# Antibody Fv replacements against a FeoA-like protein

The target is the ferrous iron transporter FeoA-like domain-containing protein from Planctomycetales.

Target sequence: MVTQSRHFADLPPANPVLLTDVSAGVMARVTEIAGHCEDALRLKALGVCSGRTVQVAAAGDPLIVRVAGARVGVSARLAQQVSVVPQLAPPAAAR

Starting Fv, with heavy (HC) and light (LC) chains each numbered sequentially: VH: QVQLKQSGPGLVQPSQSLSITCTVSGFSLTSYLVHWVRQSPGKGLEWLGVIFNDGSATYNTPFTSRLSINKDNSKSQVFFKMNSLQSNDTAIYYCARTKGIIQLEFDYWGQGTLVTVSA VL: DILLTQSPVILSVSPGERVSFSCRASQSVYLFLHWYQQRTNGSPRLLIKYATELADGIPSRFSGSGSGTDFTLSINSVESEDIADYYCQQTLMKIKTFGAGTKLELK

Co-folded model of the target and the binder:
């Protein structure tokens, strides 16, 4: 019998949310970075770019995010420019 | 055995401060977050804020100017203080926990503290 | 803030009946939706986590379904001990919100 796991892309589309607004602990994929070119370059230097998976590790200013295996501080101002789609819960066996 | 036990003020006069202590057992405040929620007839269940492992706190927007949450890990105590109470702050106040940032559900709750703000 | 709308306000049922509680979110909360039971004079008690997962120690007559904006809590055969208020909660956003609740009572 085929496992009934749902792939992330098979779920209904949902509105993105701002990185600064999600709960600590939420895994999410970056979909868009708005704002000035210099700010986008700063975020990219921290590893925060479109398509990347991030996790909010601590709320506040700076927002502490886990990205590419590292914990980085992102100012609240910069985090407000980052749109994410929360990662839907994978099957219980996902580890 | 996991337990969150709350101290209990009863009657508070308008404009005074409310203080509640949530004493925890069966888990460490270095591994779990403690949230505060109140329940009133007018607004139902309302999330007030959380204190994180590192002692930093986040508050719901209407309470940022008058709410302070602190803790003492060695005493297993979380302290809730809210200033400038009004009659619409009459509610049952709860502390509740989540496991770090790993789990977001509130799996254990305190017994609640009824706070009445006299008219 | 995400608004959670629970319906109906009151459910009146006979023991043994199946009941369902509705929770609708003003925007998608994905699976970050939890259900709580509160008996008279009691504290909230976790029933369902992440929309569908039964919490430890909760009877199997309780179940949850849904994702995104529409969620359902079900009791497949109501018992007298299930008389309580039932609340949904979203934890996707850093500002947590609860529904206004549904009261379950016996006819």
């Amino acid at each position: 019998m085929v496992t009934q796991s749902r792939h992330f892309a098979d779920l209904p589309p949902a509105n993105p949310v701002l990185l600064t607004d999600v709960s600590a602990g939420v895994m999410a994929r970056v979909t868009e970075i708005a704002g000035h070119c210099e700010d986008a370059l700063r975020l990219k230097a921290l590893g925060v770019c479109s398509g990347r998976t991030v996790q909010v590790a601590a709320a506040g200013d700076p927002l502490i995010v886990r990205v590419a295996g590292a914990r980085v501080g992102v100012s609240a101002r910069l985090a407000q420019q980052v749109s994410v789609v929360p990662q839907l819960a994978p099957p219980a066996a996902a580890r | 055995q996991v337990q969150l036990k709350q101290s209990g003020p009863g009657l508070v006069q308008p404009s005074q401060s409310l203080s509640i202590t949530c004493t925890v057992s069966g888990f460490s405040l270095t591994s779990y977050l403690v949230h505060w929620v109140r329940q009133s007839p007018g607004k139902g269940l309302e999330w007030l804020g959380v204190i994180f492992n590192d002692g930093s706190a986040t508050y719901n927007t209407p309470f940022t100017s008058r709410l302070s949450i602190n803790k003492d890990n060695s005493k297993s105590q979380v302290f809730f203080k809210m200033n400038s109470l009004q009659s619409n702050d009459t509610a049952i106040y709860y502390c509740a926990r989540t496991k770090g940032i790993i789990q977001l559900e509130f799996d254990y709750w305190g017994q609640g503290t009824l706070v009445t703000v006299s008219a | 803030d995400i608004l959670l709308t629970q319906s109906p306000v009151i459910l009146s049922v006979s023991p043994g009946e199946r009941v369902s509680f509705s929770c609708r979110a003003s925007q998608s909360v994905y699976l970050f939706l939890h259900w709580y039971q509160q008996r008279t004079n009691g504290s909230p008690r976790l029933l369902i986590k992440y929309a569908t997962e039964l919490a430890d120690g909760i009877p199997s007559r309780f179940s949850g379904s849904g994702s995104g904006t529409d969620f359902t809590l079900s009791i497949n055969s109501v018992e007298s001990e299930d008389i309580a208020d039932y609340y949904c909660q979203q934890t996707l956003m850093k500002i947590k919100t609860f529904g206004a609740g549904t009261k379950l009572e016996l006819k």

All structures and changes in binding described here are predicted, not measured.

## HC L33F, G100P and I102F

For predicted binding, HC L33F, G100P and I102F are together beneficial, and this mutant becomes the working design. None of the old residues touches the target steadily. In a shifted pose, HC F33 (CDR-H1) meets target A24, while HC P100 (CDR-H3) grazes A24 and G25. HC F102 forms a backbone hydrogen bond with target G25 and lies against M27, L88, A89 and P90. Rings plausibly suit these nonpolar surfaces, and proline may stiffen the loop, but no replacement can be credited alone.

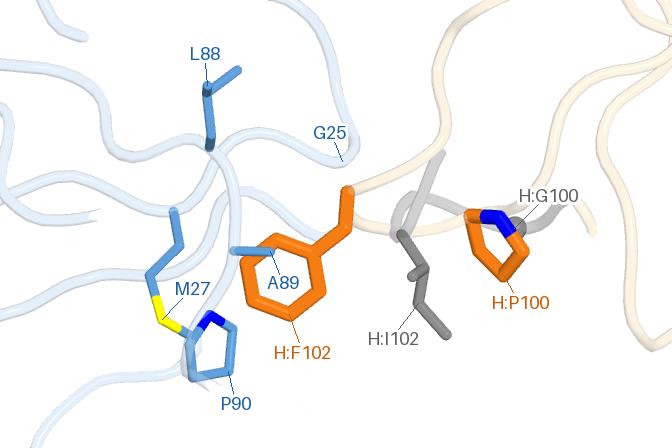
HC I102F and G100P near target G25, M27 and L88–P90, with the old binder laid onto the new pose (old side chains gray, new orange, target blue). Each close-up shows one of several predicted models, with close polar atoms joined by dashes; the discussion ignores those that don't recur across predictions.

## HC F52Y and F102W

HC F52Y with F102W tightens the predicted hold on the target, and both are carried forward. In CDR-H2, the added hydroxyl lets HC Y52 hydrogen-bond to the backbone of target A59 while the ring stays against A24 and reaches A58. The larger HC W102 keeps the phenylalanine's contacts and adds target Q87. Either could contribute.

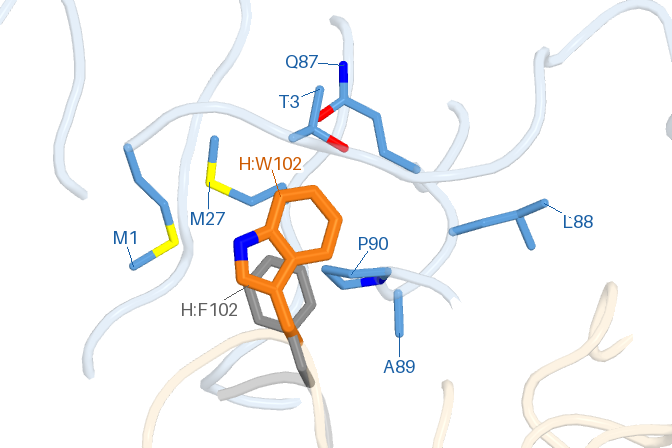
HC F102W beside target M27 and Q87–P90.

## HC Y52V, I101T, L104T and LC Y30S

Carrying HC Y52V, I101T, L104T and LC Y30S, the modelled complex appears far less stable than the working design. No reliable pose emerges, so new contacts are unknown. Besides HC Y52, the mutant gives up HC I101 against target M27 and Q55, HC L104 against G25, and LC Y30 (CDR-L1) against A14, V85 and P86. The smaller side chains probably leave too much surface uncovered.

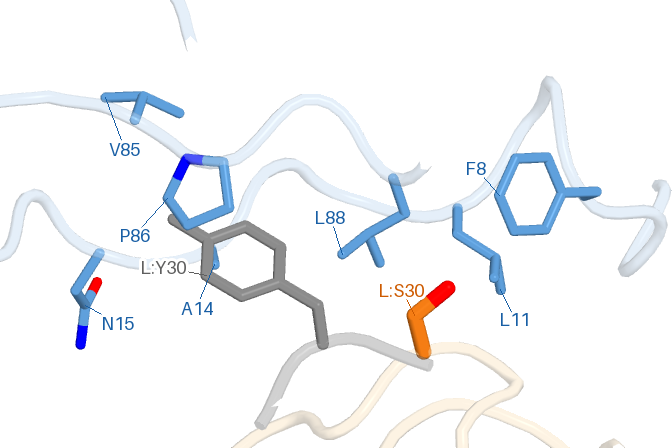
LC Y30S near target A14, N15, V85 and P86.

## HC P100T and W102Y

The HC P100T and W102Y mutant is predicted to preserve affinity, and is not adopted. HC T100 skims the target as proline does. HC Y102 loses target Q87 and L88 but keeps M27, A89, P90 and the G25 bond, suggesting that a smaller ring can suffice.

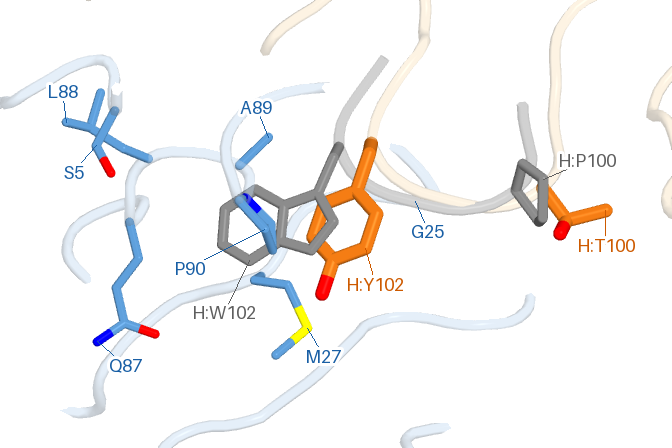
HC W102Y and P100T near target G25, M27 and Q87–P90.

## HC Y52F and LC E53T

With HC Y52F and LC E53T, predicted affinity is lost, so the working design stands. HC F52 retains target A24 but loses A58 and the hydrogen bond to A59. LC E53 (CDR-L2) only brushes target R6, and threonine has no steady contact, making the missing hydroxyl the likelier cause.

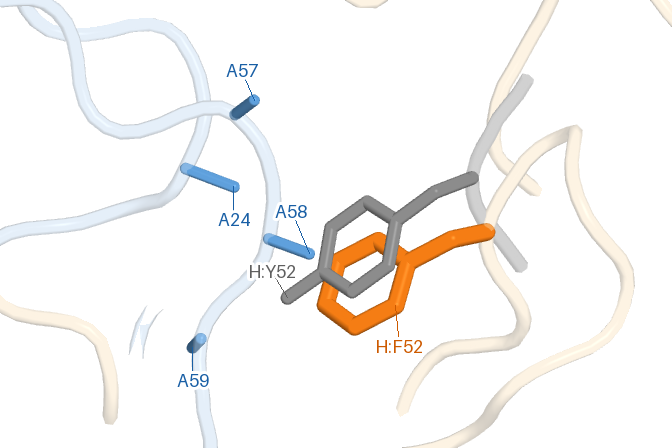
HC Y52F beside target A24 and A57–A59.

## LC L92R and K96Q

For predicted binding, LC L92R with K96Q is strongly detrimental, and the mutant cannot be placed confidently. In the working design, both CDR-L3 residues hydrogen-bond to target S23, LC L92 through its backbone. Its side chain rests on target P86, a nonpolar spot that may reject a charged arginine.

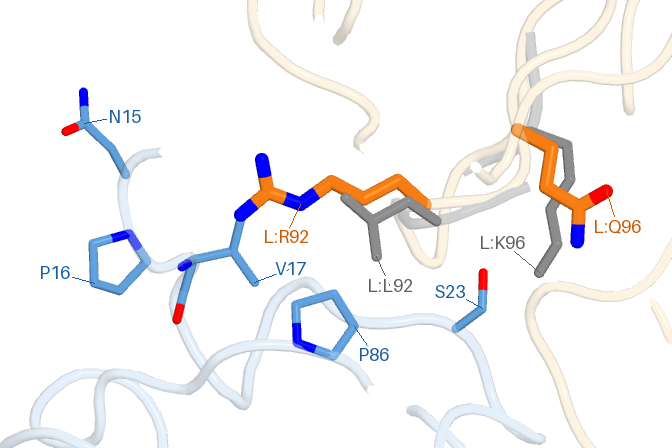
LC L92R and K96Q near target V17, S23 and P86, with the mutant laid onto the earlier pose.

## HC F33L, W102Y, Q103E and LC K49Y

HC F33L, W102Y, Q103E and LC K49Y leave the computed hold much looser. HC L33 loses target A24, and HC Y102 keeps only M27, without the G25 bond. Framework LC Y49 removes a like charge near target R95, but neither it nor HC E103 makes steady contact. Since W102Y is tolerated alongside HC P100T, the other replacements or their combination probably matter.

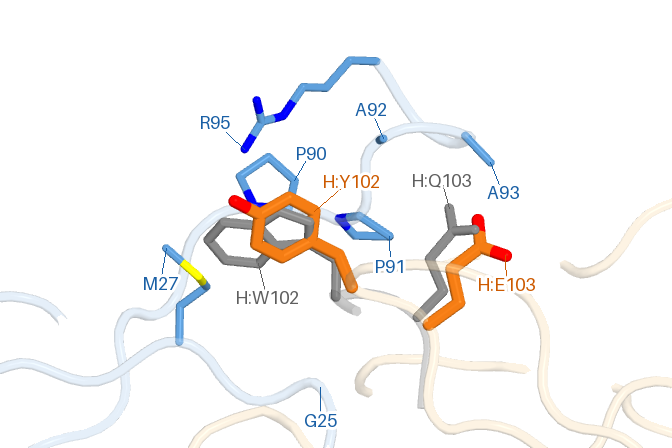
HC W102Y and Q103E near target G25, M27, P90 and R95.

## LC S28K and L92F

Carrying LC S28K and L92F, the predicted complex appears much less stable. LC K28 (CDR-L1) loses serine's faint touch on target A14. LC F92 keeps its S23 bonds and P86 contact and adds V17 and V22, while LC F32 loses target P86. The ring may crowd its neighbors, though the contacts do not explain so large a drop.

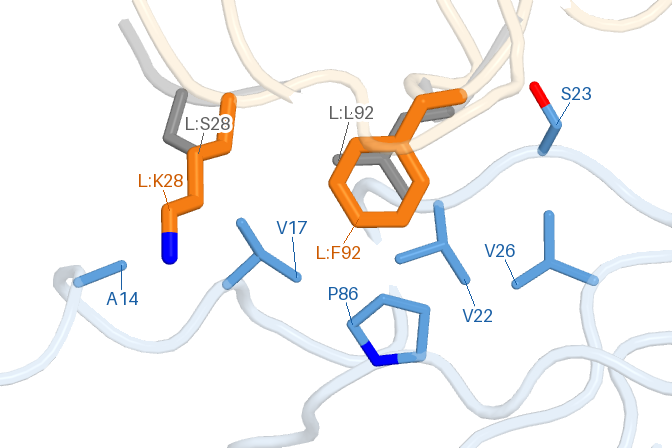
LC L92F and S28K near target A14, V17, V22, S23 and P86.

## HC P100I, L104F and LC F32L, Y50M

The mutant with HC P100I, L104F and LC F32L, Y50M is modelled as strongly affinity-lowering. HC I100 remains peripheral, HC F104 adds target V26, and LC M50 reaches L88. However, LC F32 (CDR-L1) covers target V26 and P86, whereas leucine only grazes V26 and L88. Losing that broad ring may outweigh the new contacts.

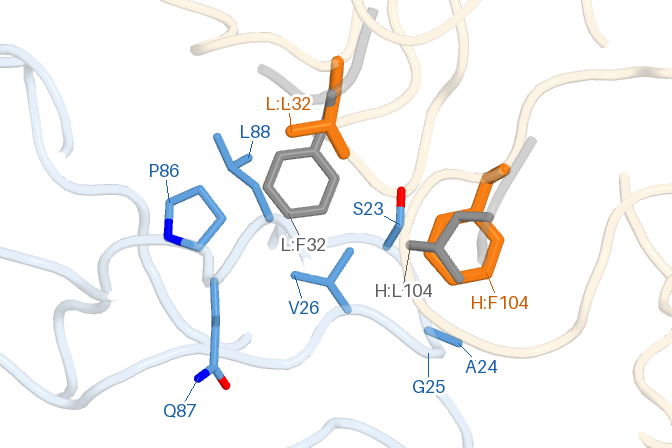
HC L104F and LC F32L near target G25, V26, P86 and L88.

## HC Y52F and W102A

As a result of HC Y52F and W102A, much predicted affinity is lost. HC F52 again lacks the bond to target A59. HC A102 keeps the G25 backbone bond, but its methyl cannot reach M27 or Q87–P90. The drop exceeds that of the other Y52F mutant, suggesting that position 102 needs bulk.

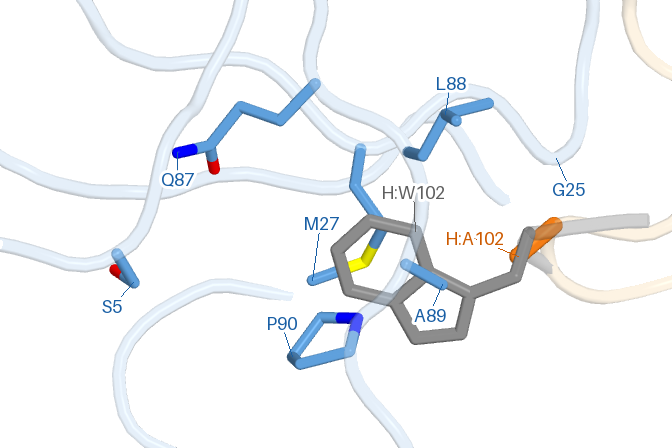
HC W102A near target G25, M27 and Q87–P90.

## HC S56D, P100K and LC K94S

For expected binding, HC S56D, P100K and LC K94S are detrimental. HC D56 (CDR-H2) loses a faint contact with target A58, and HC K100 just skims G25. In CDR-L3, LC S94 hydrogen-bonds to target D21 but loses lysine's bond to the T20 backbone and its packing against D21 and A59. Serine seems too short.

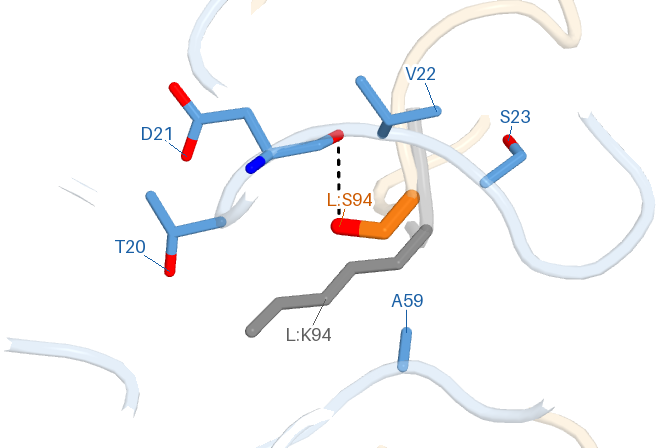
LC K94S near target T20, D21 and A59.

## HC E105R and LC S28G, F32Y

HC E105R with LC S28G and F32Y greatly loosens the predicted hold. HC 105 (CDR-H3) has no steady contact either way, and LC 28 stays marginal. LC Y32 keeps target V26 but trades P86 for a hydrogen bond to the Q87 backbone, while HC W102 loses L88 and A89. The hydroxyl may disturb this nonpolar patch, though its effect is not isolated.

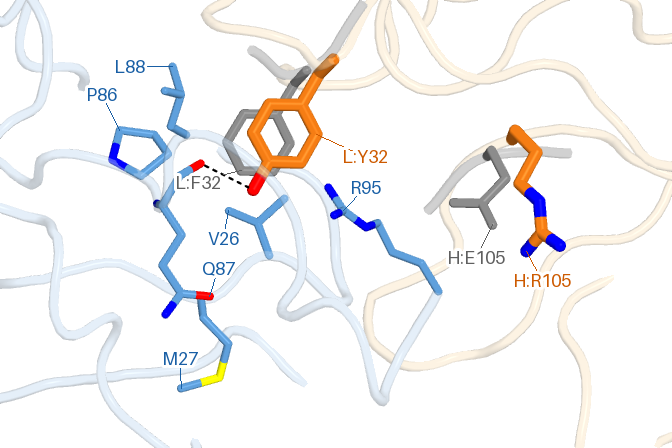
LC F32Y and HC E105R near target V26, P86–L88 and R95.

## HC T58N, W102F and LC M93F, K96L

Carrying HC T58N, W102F and LC M93F, K96L, the modelled complex appears more stable, and all four enter the working design. HC N58 (CDR-H2) rests against target A59 instead of bonding to its backbone. HC F102 retains target G25, M27 and A89. LC F93 keeps methionine's contacts with target V17, D21 and S23, while LC L96 gives up the S23 bond.

These contacts alone do not explain the gain. CDR-L3 may sit more snugly, since LC L92 gains target V26 and LC K94 gains T20 packing and a bond to S23.

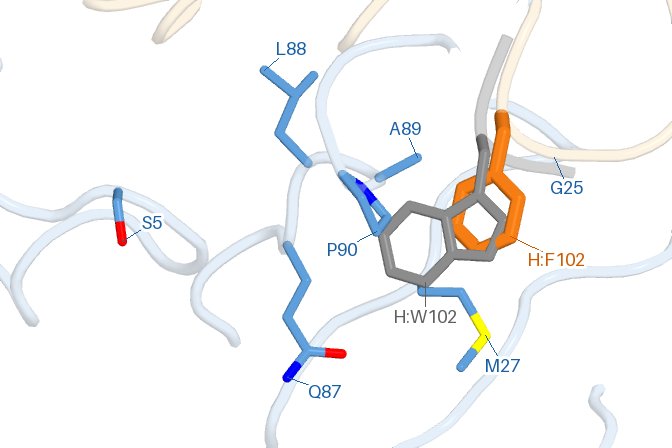
HC W102F beside target G25, M27 and A89.

## LC K94D and L96M

The LC K94D and L96M mutant is predicted to lower affinity against the new working design. LC M96 grazes target S23 as leucine does. LC D94 keeps its backbone bonds but loses target T20 and brings a negative charge near D21, the likelier cause.

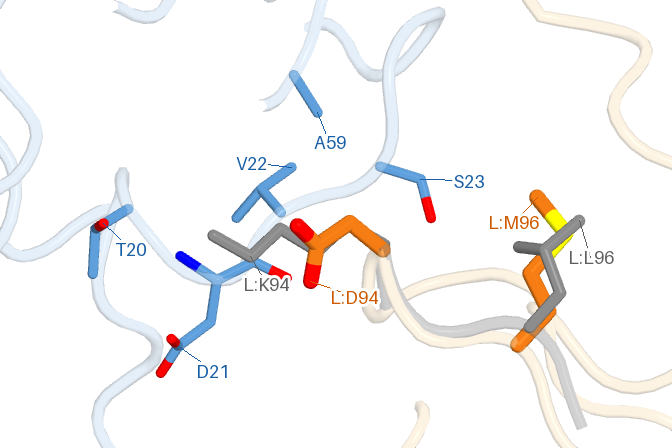
LC K94D and L96M near target T20, D21, S23 and A59.

## HC N58L, P100A and LC L92W, F93Y

With HC N58L, P100A and LC L92W, F93Y, predicted affinity falls steeply, and no dependable pose is found. LC L92 lies against target V26 and P86, where tryptophan may not fit. Changes beside target A59 (HC 58), G25 (HC 100) or V17 (LC 93) could also contribute.

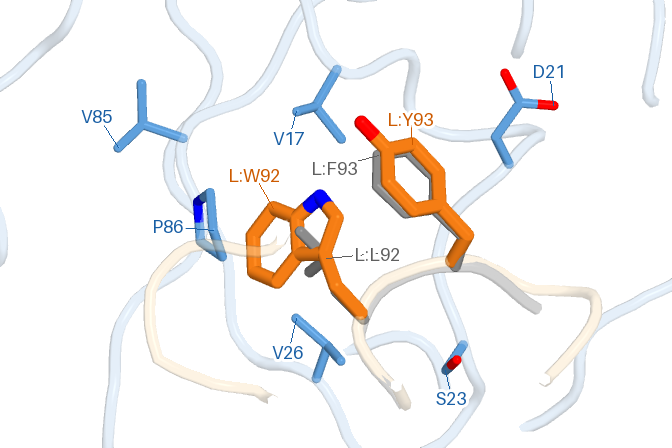
LC L92W and F93Y near target V17, D21, V26 and P86, with the mutant laid onto the earlier pose.

## HC P100F, F102Y and LC D56E, K94G

For predicted binding, HC P100F, F102Y and LC D56E, K94G are strongly detrimental. HC F100 stays peripheral, and LC 56 (CDR-L2) makes no steady contact either way. HC Y102 gains target P90 but loses M27 and the G25 bond, while LC G94 retains only backbone bonds. Weakening both CDR3 anchors plausibly explains the drop.

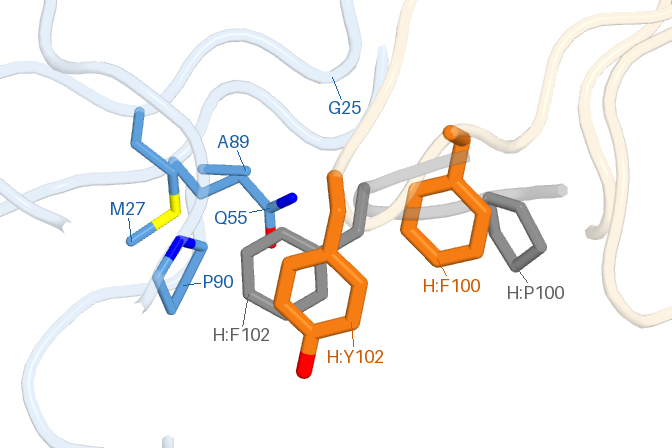
HC F102Y and P100F near target G25, M27, Q55, A89 and P90.

## What the target wants from a binder

The best design carries HC L33F, F52Y, T58N, G100P and I102F with LC M93F and K96L. It is predicted to bind far better than the start, with a confidently modelled interface.

Final sequences: VH: QVQLKQSGPGLVQPSQSLSITCTVSGFSLTSYFVHWVRQSPGKGLEWLGVIYNDGSANYNTPFTSRLSINKDNSKSQVFFKMNSLQSNDTAIYYCARTKPIFQLEFDYWGQGTLVTVSA VL: DILLTQSPVILSVSPGERVSFSCRASQSVYLFLHWYQQRTNGSPRLLIKYATELADGIPSRFSGSGSGTDFTLSINSVESEDIADYYCQQTLFKILTFGAGTKLELK

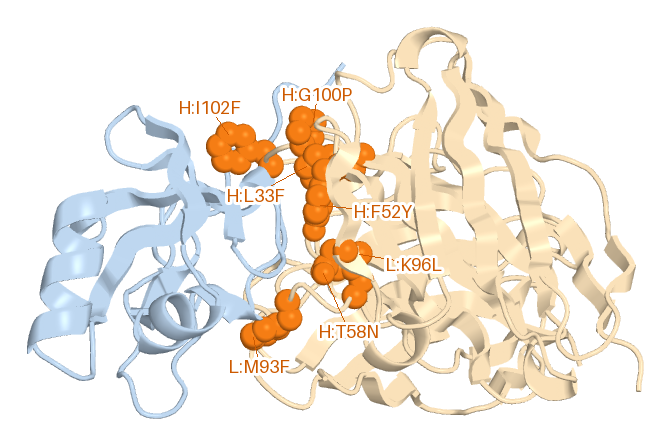
The final complex, with the target pale blue, the binder pale orange and side chains that differ from the start as orange spheres.

The predictions favor two backbone anchors: LC 91–94 bonded to target D21 and S23, and HC 102 bonded to G25. They favor an aromatic side chain at HC 102 to cover target M27 and A89, and a long lysine at LC 94 to reach T20. At HC 52, tyrosine offers both a ring for target A24 and a hydroxyl for the A59 backbone. HC D54 forms a salt bridge with target R71, though no mutant tests it.

Nonpolar cover is favored around these anchors: HC F33 on target A24, HC I101 on M27, HC L104 on G25, LC Y30 on V85 and P86, and LC F32 and L92 on V26 and P86.

Although the replacements come in groups, the predictions argue against shrinking HC 102 to alanine, removing the HC 52 hydroxyl, shortening or acidifying LC 94, enlarging or charging LC 92, and replacing LC F32. Extra contacts that cost existing ones are no guarantee of tighter predicted binding.